An arginine stands among acidic neighbours on a helix of the target, the YlxR domain-containing protein from Bacillales. The binder is a nanobody modelled against this helix and the one beside it. Nothing here is measured: structures and effects on binding are all computed.

Target sequence: MKQRKVPLRKCVACQEMMPKKTLIRIVRSPEGEVSIDLTGKKSGRGAYLCGKTECFKLAHKSRALDRALKAPVGNEVYEQLARDFLAVEDEFLAAQAREEDEDE

Starting nanobody: QGQLVESGGGLVQPGGSLRLSCADAGDNFSKNLMAWYRQAPGKERELVARIASSGITSYADFVKGRFTISRDNAKSTLYLQMNSLKPEDTAMYYCARIEITDSFDIYEYWGQGTRVTVSA

The two are predicted to dock like this:
């Protein structure tokens, strides 16, 4: 049976170390735009966050993204990121389930 | 409340097209996450598509590029363009509005639905 190395990242809101694939990557682009990175391929400074509404709320209250992305992040951006994740939540969870399947 | 009104349903032949509309009388349409769901007789309600105010969209696997969700914030209207319709698409189609409050609570509101029937 093959063992896989699982990269871990810290959720900037709850501070828990978790497999990177279970976290949402949020990126500040070189131009300063903050958005969700669903492909892992967006250029810029990244931070990771649990997809739970509670973690978005905690990140907003604690300004966790501002610290992690090293730039101010407006209140409306935090709210839009939560809405954007809810829009794609099912696809995100389905992708995680495929990666968790055992293979040869 | 009951402020979502779907329209555009009807009877169509396989391979045909329909455009569903949902008028949202709520005050904050442009900020809200919007979705289409459907429910066939005897089945559970299932997601068809979602669209965030940012323009990010997602679709259920069964859509396979046949449907397009869109929104017109100026008219507070959500759309679903349905092409290449199949008998399996026969269902009641519901518009939904998902609100996230300043305290990050989530509330989901539903319309009454519009019927789509795909048969020869």

Numbering runs sequentially along each chain and follows no antibody scheme. At the start, the nanobody's CDR1 meets that arginine, target Arg83, while CDR2 lies along target Asp84 to Glu91 and CDR3 spans both helices. Each design makes substitutions in the parent sequence, the best nanobody so far.

## Design 1: Ser54Thr

How does Ser54Thr alter the way the binder recognises the target? Predicted recognition improves.

In CDR2, Ser54 hydrogen-bonds to target Asp84. Threonine keeps that bond and also packs against target Gln80 and Asp84, so its methyl group probably adds contact without displacing the hydroxyl. Thr54 joins the parent sequence.

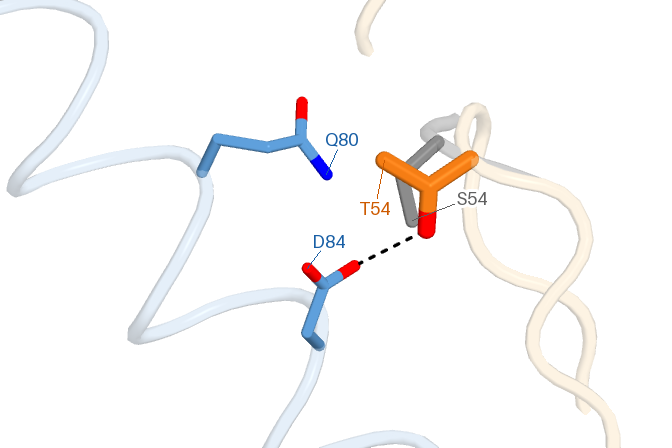
Ser54Thr beside target Gln80 and Asp84, with the old side chain gray, the new one orange and target residues blue. Here and below, any dashes link polar atoms that lie close in one sampled model; the discussion ignores those that don't recur across predictions.

## Design 2: Arg50Ile

Does Arg50Ile strengthen or weaken the complex? It is predicted to weaken it greatly.

Arg50 in CDR2 hydrogen-bonds to the backbone of target Leu86 and rests against Ala87. Isoleucine's short, uncharged side chain cannot donate that bond, a plausible cost, though the variant cannot be placed reliably. Arg50 stays.

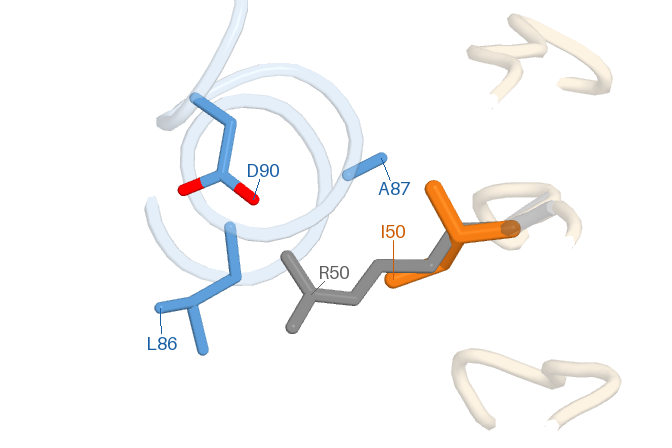
Arg50Ile, overlaid on the parent's pose, near target Leu86, Ala87 and Asp90.

## Design 3: Lys31Gln/Ser103Arg

Is there any binding benefit from Lys31Gln/Ser103Arg? None: the pair is a predicted liability.

In this parent, CDR1's Lys31 forms a salt bridge with target Glu76. Glutamine loses it but keeps the backbone hydrogen bond to target Arg83. In CDR3, serine and arginine alike only graze target Lys57. Neither substitution can be blamed alone, and both are dropped.

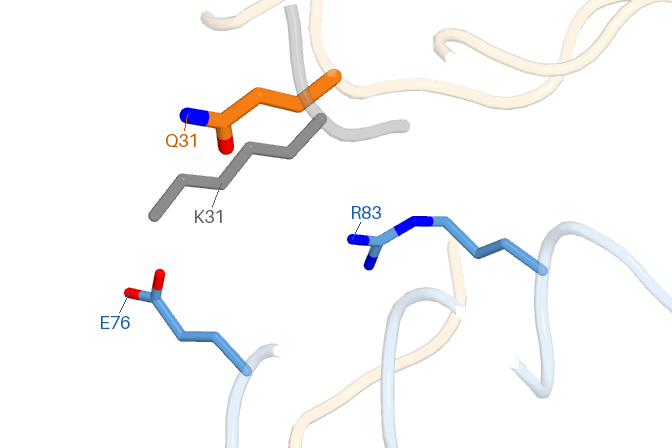
Lys31Gln with target Glu76 and Arg83.

## Design 4: Ser58Thr

Does the Ser58Thr variant weaken or strengthen association with the target? It weakens the modelled association.

Ser58 in CDR2 hydrogen-bonds to the backbone of target Ala87 and touches Val88 and Glu91. Threonine lies against Ala87 and Val88 without that bond, and binder Tyr59 loses its backbone hydrogen bond to target Glu91. The added methyl seems to disturb a close fit, so Ser58 remains.

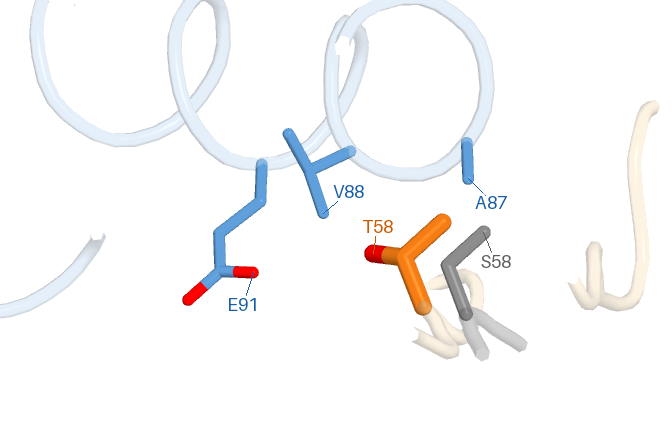
Ser58Thr with target Ala87, Val88 and Glu91.

## Design 5: Ser58Ile

What does Ser58Ile do to recognition? Predicted recognition worsens sharply.

Isoleucine adds bulk and removes the hydroxyl that bonds to target Ala87. Either could matter, but no dependable pose emerges to show new contacts. The parent sequence stands.

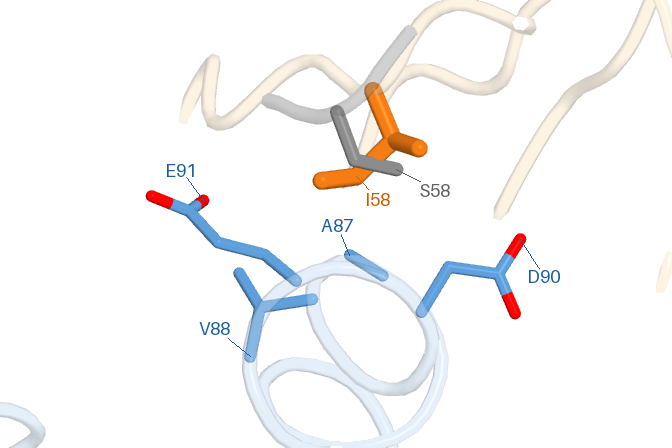
Ser58Ile near target Ala87, Val88, Asp90 and Glu91.

## Design 6: Lys31Trp

Is the complex stronger or weaker with Lys31Trp? It is computed to be weaker.

Tryptophan preserves the backbone bond to target Arg83 and gives up the salt bridge with target Glu76. Its large ring finds no new packing, which may leave that loss uncompensated. The substitution is set aside.

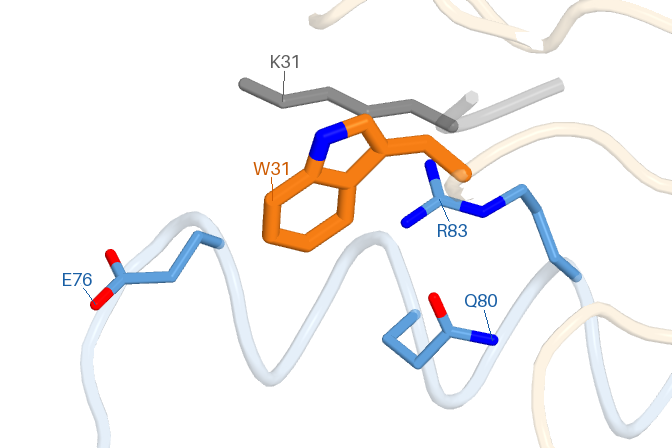
Lys31Trp with target Glu76, Gln80 and Arg83.

## Design 7: Lys31Ile

Does binding gain anything from Lys31Ile? The prediction is essentially no benefit and no harm.

Again the backbone bond to target Arg83 survives and the Glu76 salt bridge goes, so losing that bridge cannot by itself explain designs 3 and 6. A new contact between binder Ile56 and target Leu38 may compensate here. The parent sequence is unchanged.

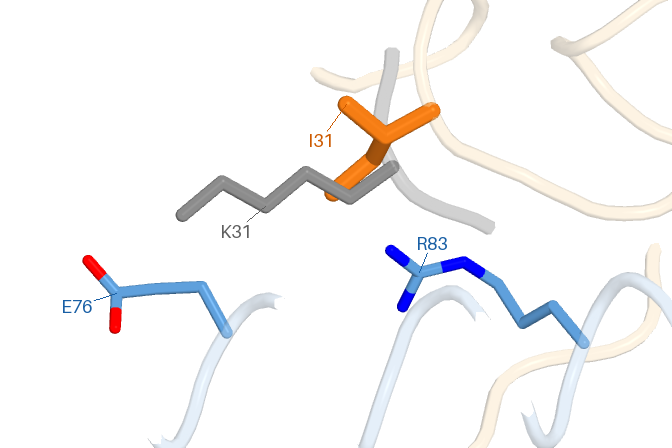
Lys31Ile with target Glu76 and Arg83.

## Design 8: Leu33Val/Ser58Ala

Does Leu33Val/Ser58Ala loosen or tighten the association? It is expected to loosen it.

Leu33 in CDR1 contacts target Arg83, Leu86 and Ala87. Valine shortens that side chain, while alanine removes the hydroxyl that Ser58 offers to target Ala87. The variant's placement is uncertain and the two effects cannot be separated. The pair is discarded.

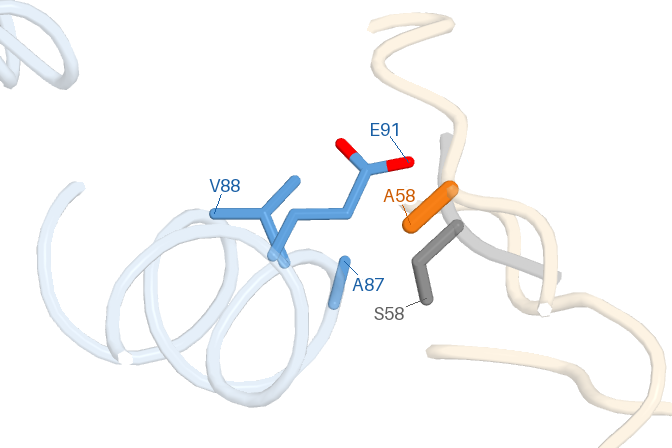
Ser58Ala near target Ala87, Val88 and Glu91.

## Design 9: Ile100Leu

How does Ile100Leu affect recognition of the target? Modelled recognition improves.

Ile100 in CDR3 sits against target Ala82, Arg83 and Leu86, whereas leucine meets Glu79 and Arg83. Branching farther from the backbone may suit the carbon stems of these charged residues, although the contacts alone do not explain the gain. Leu100 is carried forward.

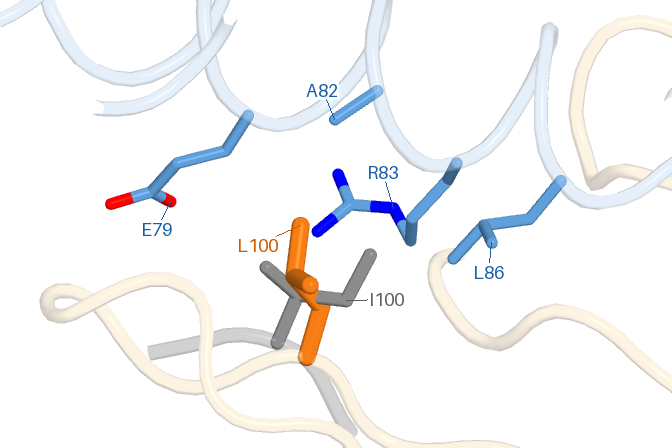
Ile100Leu with target Glu79, Ala82, Arg83 and Leu86.

## Design 10: Lys31Ile/Leu33Val

Does Lys31Ile/Leu33Val strengthen or weaken the complex? It strengthens the predicted complex.

In this parent, Lys31 makes only its backbone bond to target Arg83, and isoleucine packs against that arginine instead. At position 33, valine keeps target Ala87 and trades Leu86 for Arg83. Elsewhere, binder Arg50 gains a salt bridge with target Glu89 and binder Ile106 reaches target Thr53, while binder Tyr59 loses its backbone bond to target Glu91.

Nonpolar packing around the arginine may be the reason, but neither substitution is tested alone in this parent. Both are kept. Each appeared earlier in a design that brought no gain, which suggests that context matters.

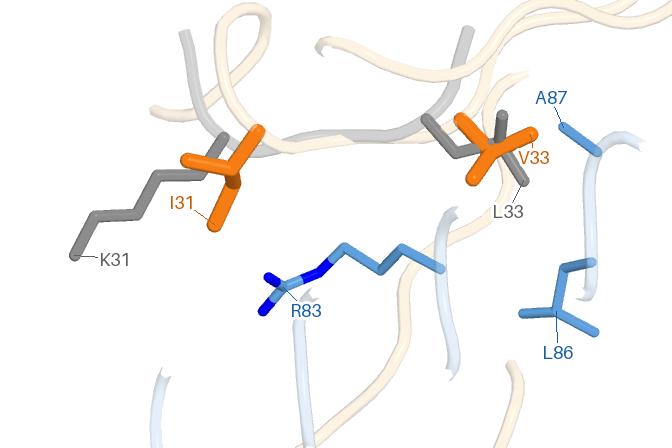
Lys31Ile/Leu33Val with target Arg83, Leu86 and Ala87.

## Design 11: Leu100Asp

Is there a binding benefit from Leu100Asp? None: it is predicted to be a severe liability.

Aspartate puts a negative charge where leucine lies against target Glu79 and Arg83. Lost packing and repulsion from Glu79 are plausible causes, with no trustworthy pose to confirm them. Leu100 stays.

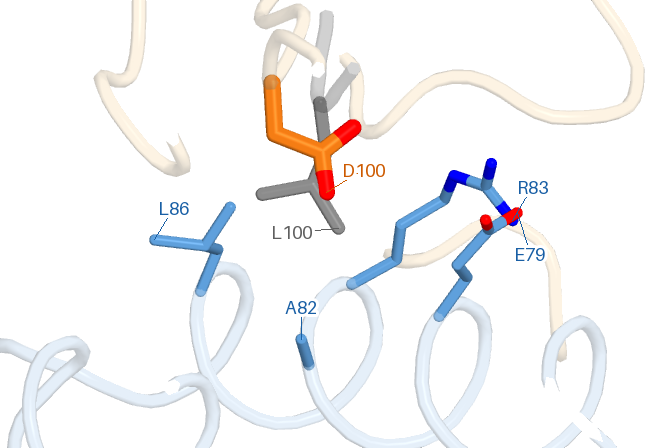
Leu100Asp, overlaid on the parent's pose, near target Glu79, Ala82, Arg83 and Leu86.

## Design 12: Phe104Leu

Does the Phe104Leu variant weaken or strengthen the association? Computed association is much weaker.

Phe104 in CDR3 nestles between the helices, touching target Phe56, Lys57, His60, Tyr78, Glu79 and Ala82. Leucine no longer reaches Phe56 or Tyr78, and binder Leu100 exchanges target Glu79 for Leu86. This pocket apparently needs a ring's reach and shape as well as hydrophobicity. Phe104 is retained.

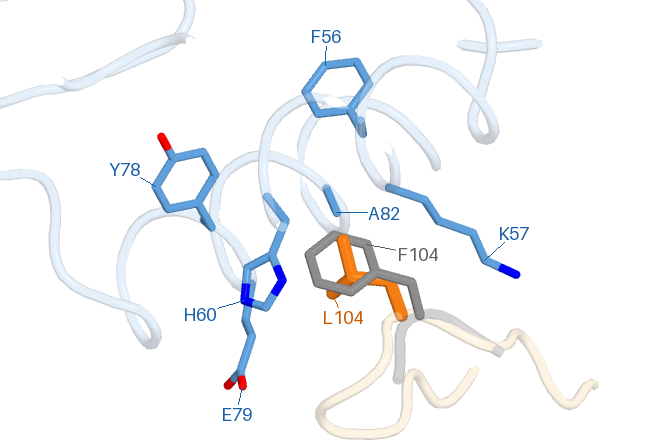
Phe104Leu among target Phe56, Lys57, His60, Tyr78, Glu79 and Ala82.

## Design 13: Phe104Ala

How does recognition respond to Phe104Ala? It is predicted to become far worse.

Alanine touches only target Lys57. Binder Leu100 leaves target Glu79 and Arg83 for Lys57, binder Ile106 loses target Leu86, and binder Asp102 comes near the like charge of target Glu79. The ring therefore seems to position much of CDR3, and the parent sequence keeps it.

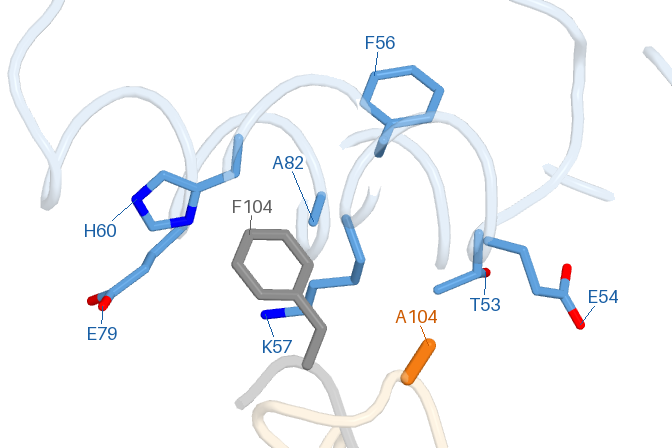
Phe104Ala with nearby target residues, including Phe56, Lys57, His60 and Glu79.

## Design 14: Thr57Val/Asp102Leu

Does Thr57Val/Asp102Leu make the complex stronger or weaker? The modelled complex is weaker.

Both positions are peripheral. In CDR2, Thr57 brushes target Ala87 and Val88, and valine brushes Val88 and Glu91. In CDR3, Asp102 skims target His60 and Glu79, and leucine only Glu79. These faint contacts explain little, though the loss of binder Arg50's salt bridge with target Glu89 may contribute. Neither substitution is isolated, and neither is kept.

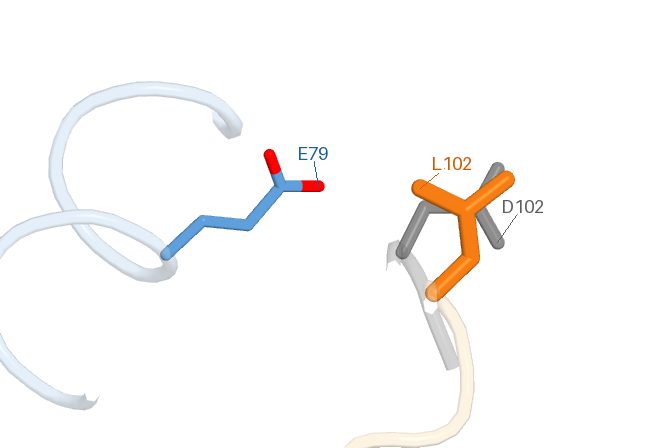
Asp102Leu beside target Glu79.

## Design 15: Ile31Gln/Val33Tyr

Does binding benefit from Ile31Gln/Val33Tyr? No, the predicted penalty is large.

Ile31 and Val33 both contact target Arg83, and Val33 also meets target Ala87. Polar glutamine may pack less well and tyrosine may crowd the helix, but the variant has no reliable placement and either could be responsible. The parent sequence stands.

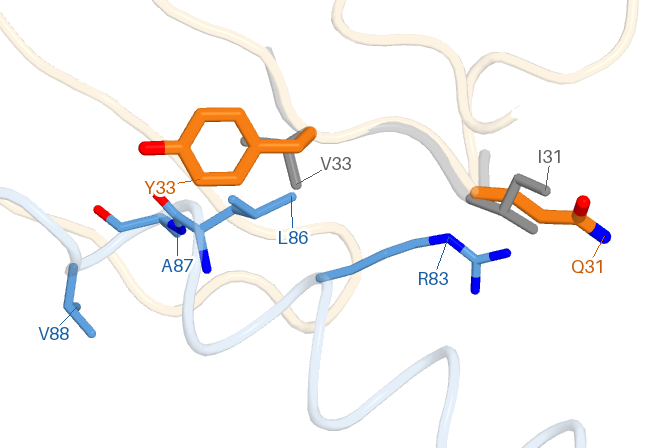
Ile31Gln/Val33Tyr, overlaid on the parent's pose, near target Arg83, Leu86, Ala87 and Val88.

## Design 16: Ala52Tyr

Does Ala52Tyr weaken or strengthen association with the target? It is expected to weaken it drastically.

Ala52 in CDR2 lies directly against target Asp84. A site where a methyl already makes contact probably lacks room for tyrosine, though the variant's pose is too uncertain to show a clash. Ala52 remains.

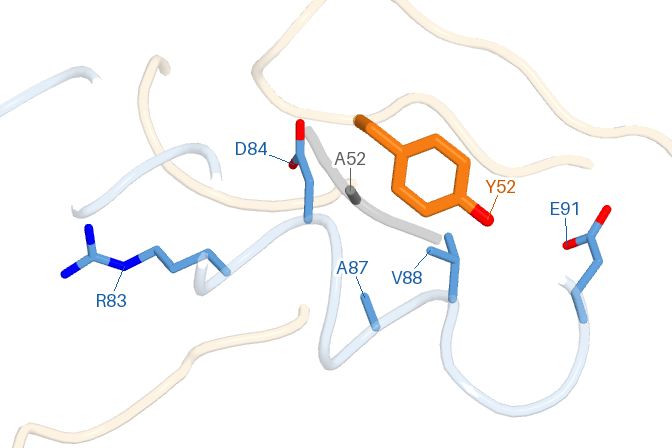
Ala52Tyr near target Arg83, Asp84, Ala87, Val88 and Glu91.

## What the target wants

The best nanobody is design 10, carrying Lys31Ile/Leu33Val/Ser54Thr/Ile100Leu. Its predicted binding is far better than the starting nanobody's, and its interface is modelled with moderate confidence.

Final nanobody: QGQLVESGGGLVQPGGSLRLSCADAGDNFSINVMAWYRQAPGKERELVARIASTGITSYADFVKGRFTISRDNAKSTLYLQMNSLKPEDTAMYYCARIELTDSFDIYEYWGQGTRVTVSA

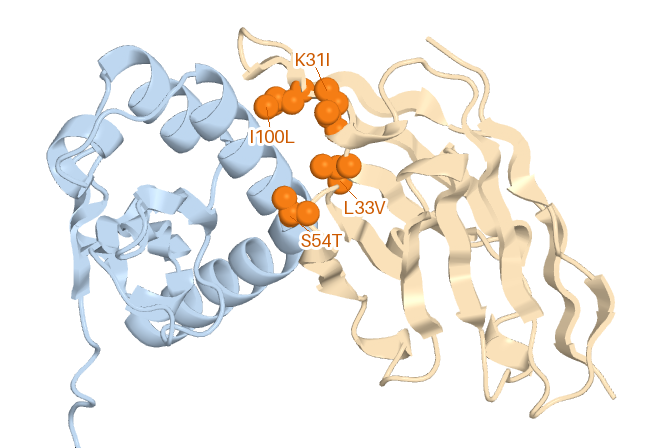
The final complex, with the target pale blue, the binder pale orange and side chains that differ from the start as orange spheres.

The predictions favour an aromatic anchor, binder Phe104, reaching target Phe56 and Tyr78. Around target Arg83, they favour aliphatic binder side chains: Leu100, and Ile31 together with Val33. In CDR2, they favour closely fitted hydrogen bonds, from Arg50 and Ser58 to the target backbone and from Thr54 to target Asp84, with a small residue at position 52.

They disfavour shrinking the binder's anchor, placing an acid at 100, replacing Arg50 with isoleucine, branching at 58 and tyrosine at 52. Tyrosine at 33 and nonpolar residues at 57 and 102 also call for caution, though that evidence comes only from paired substitutions.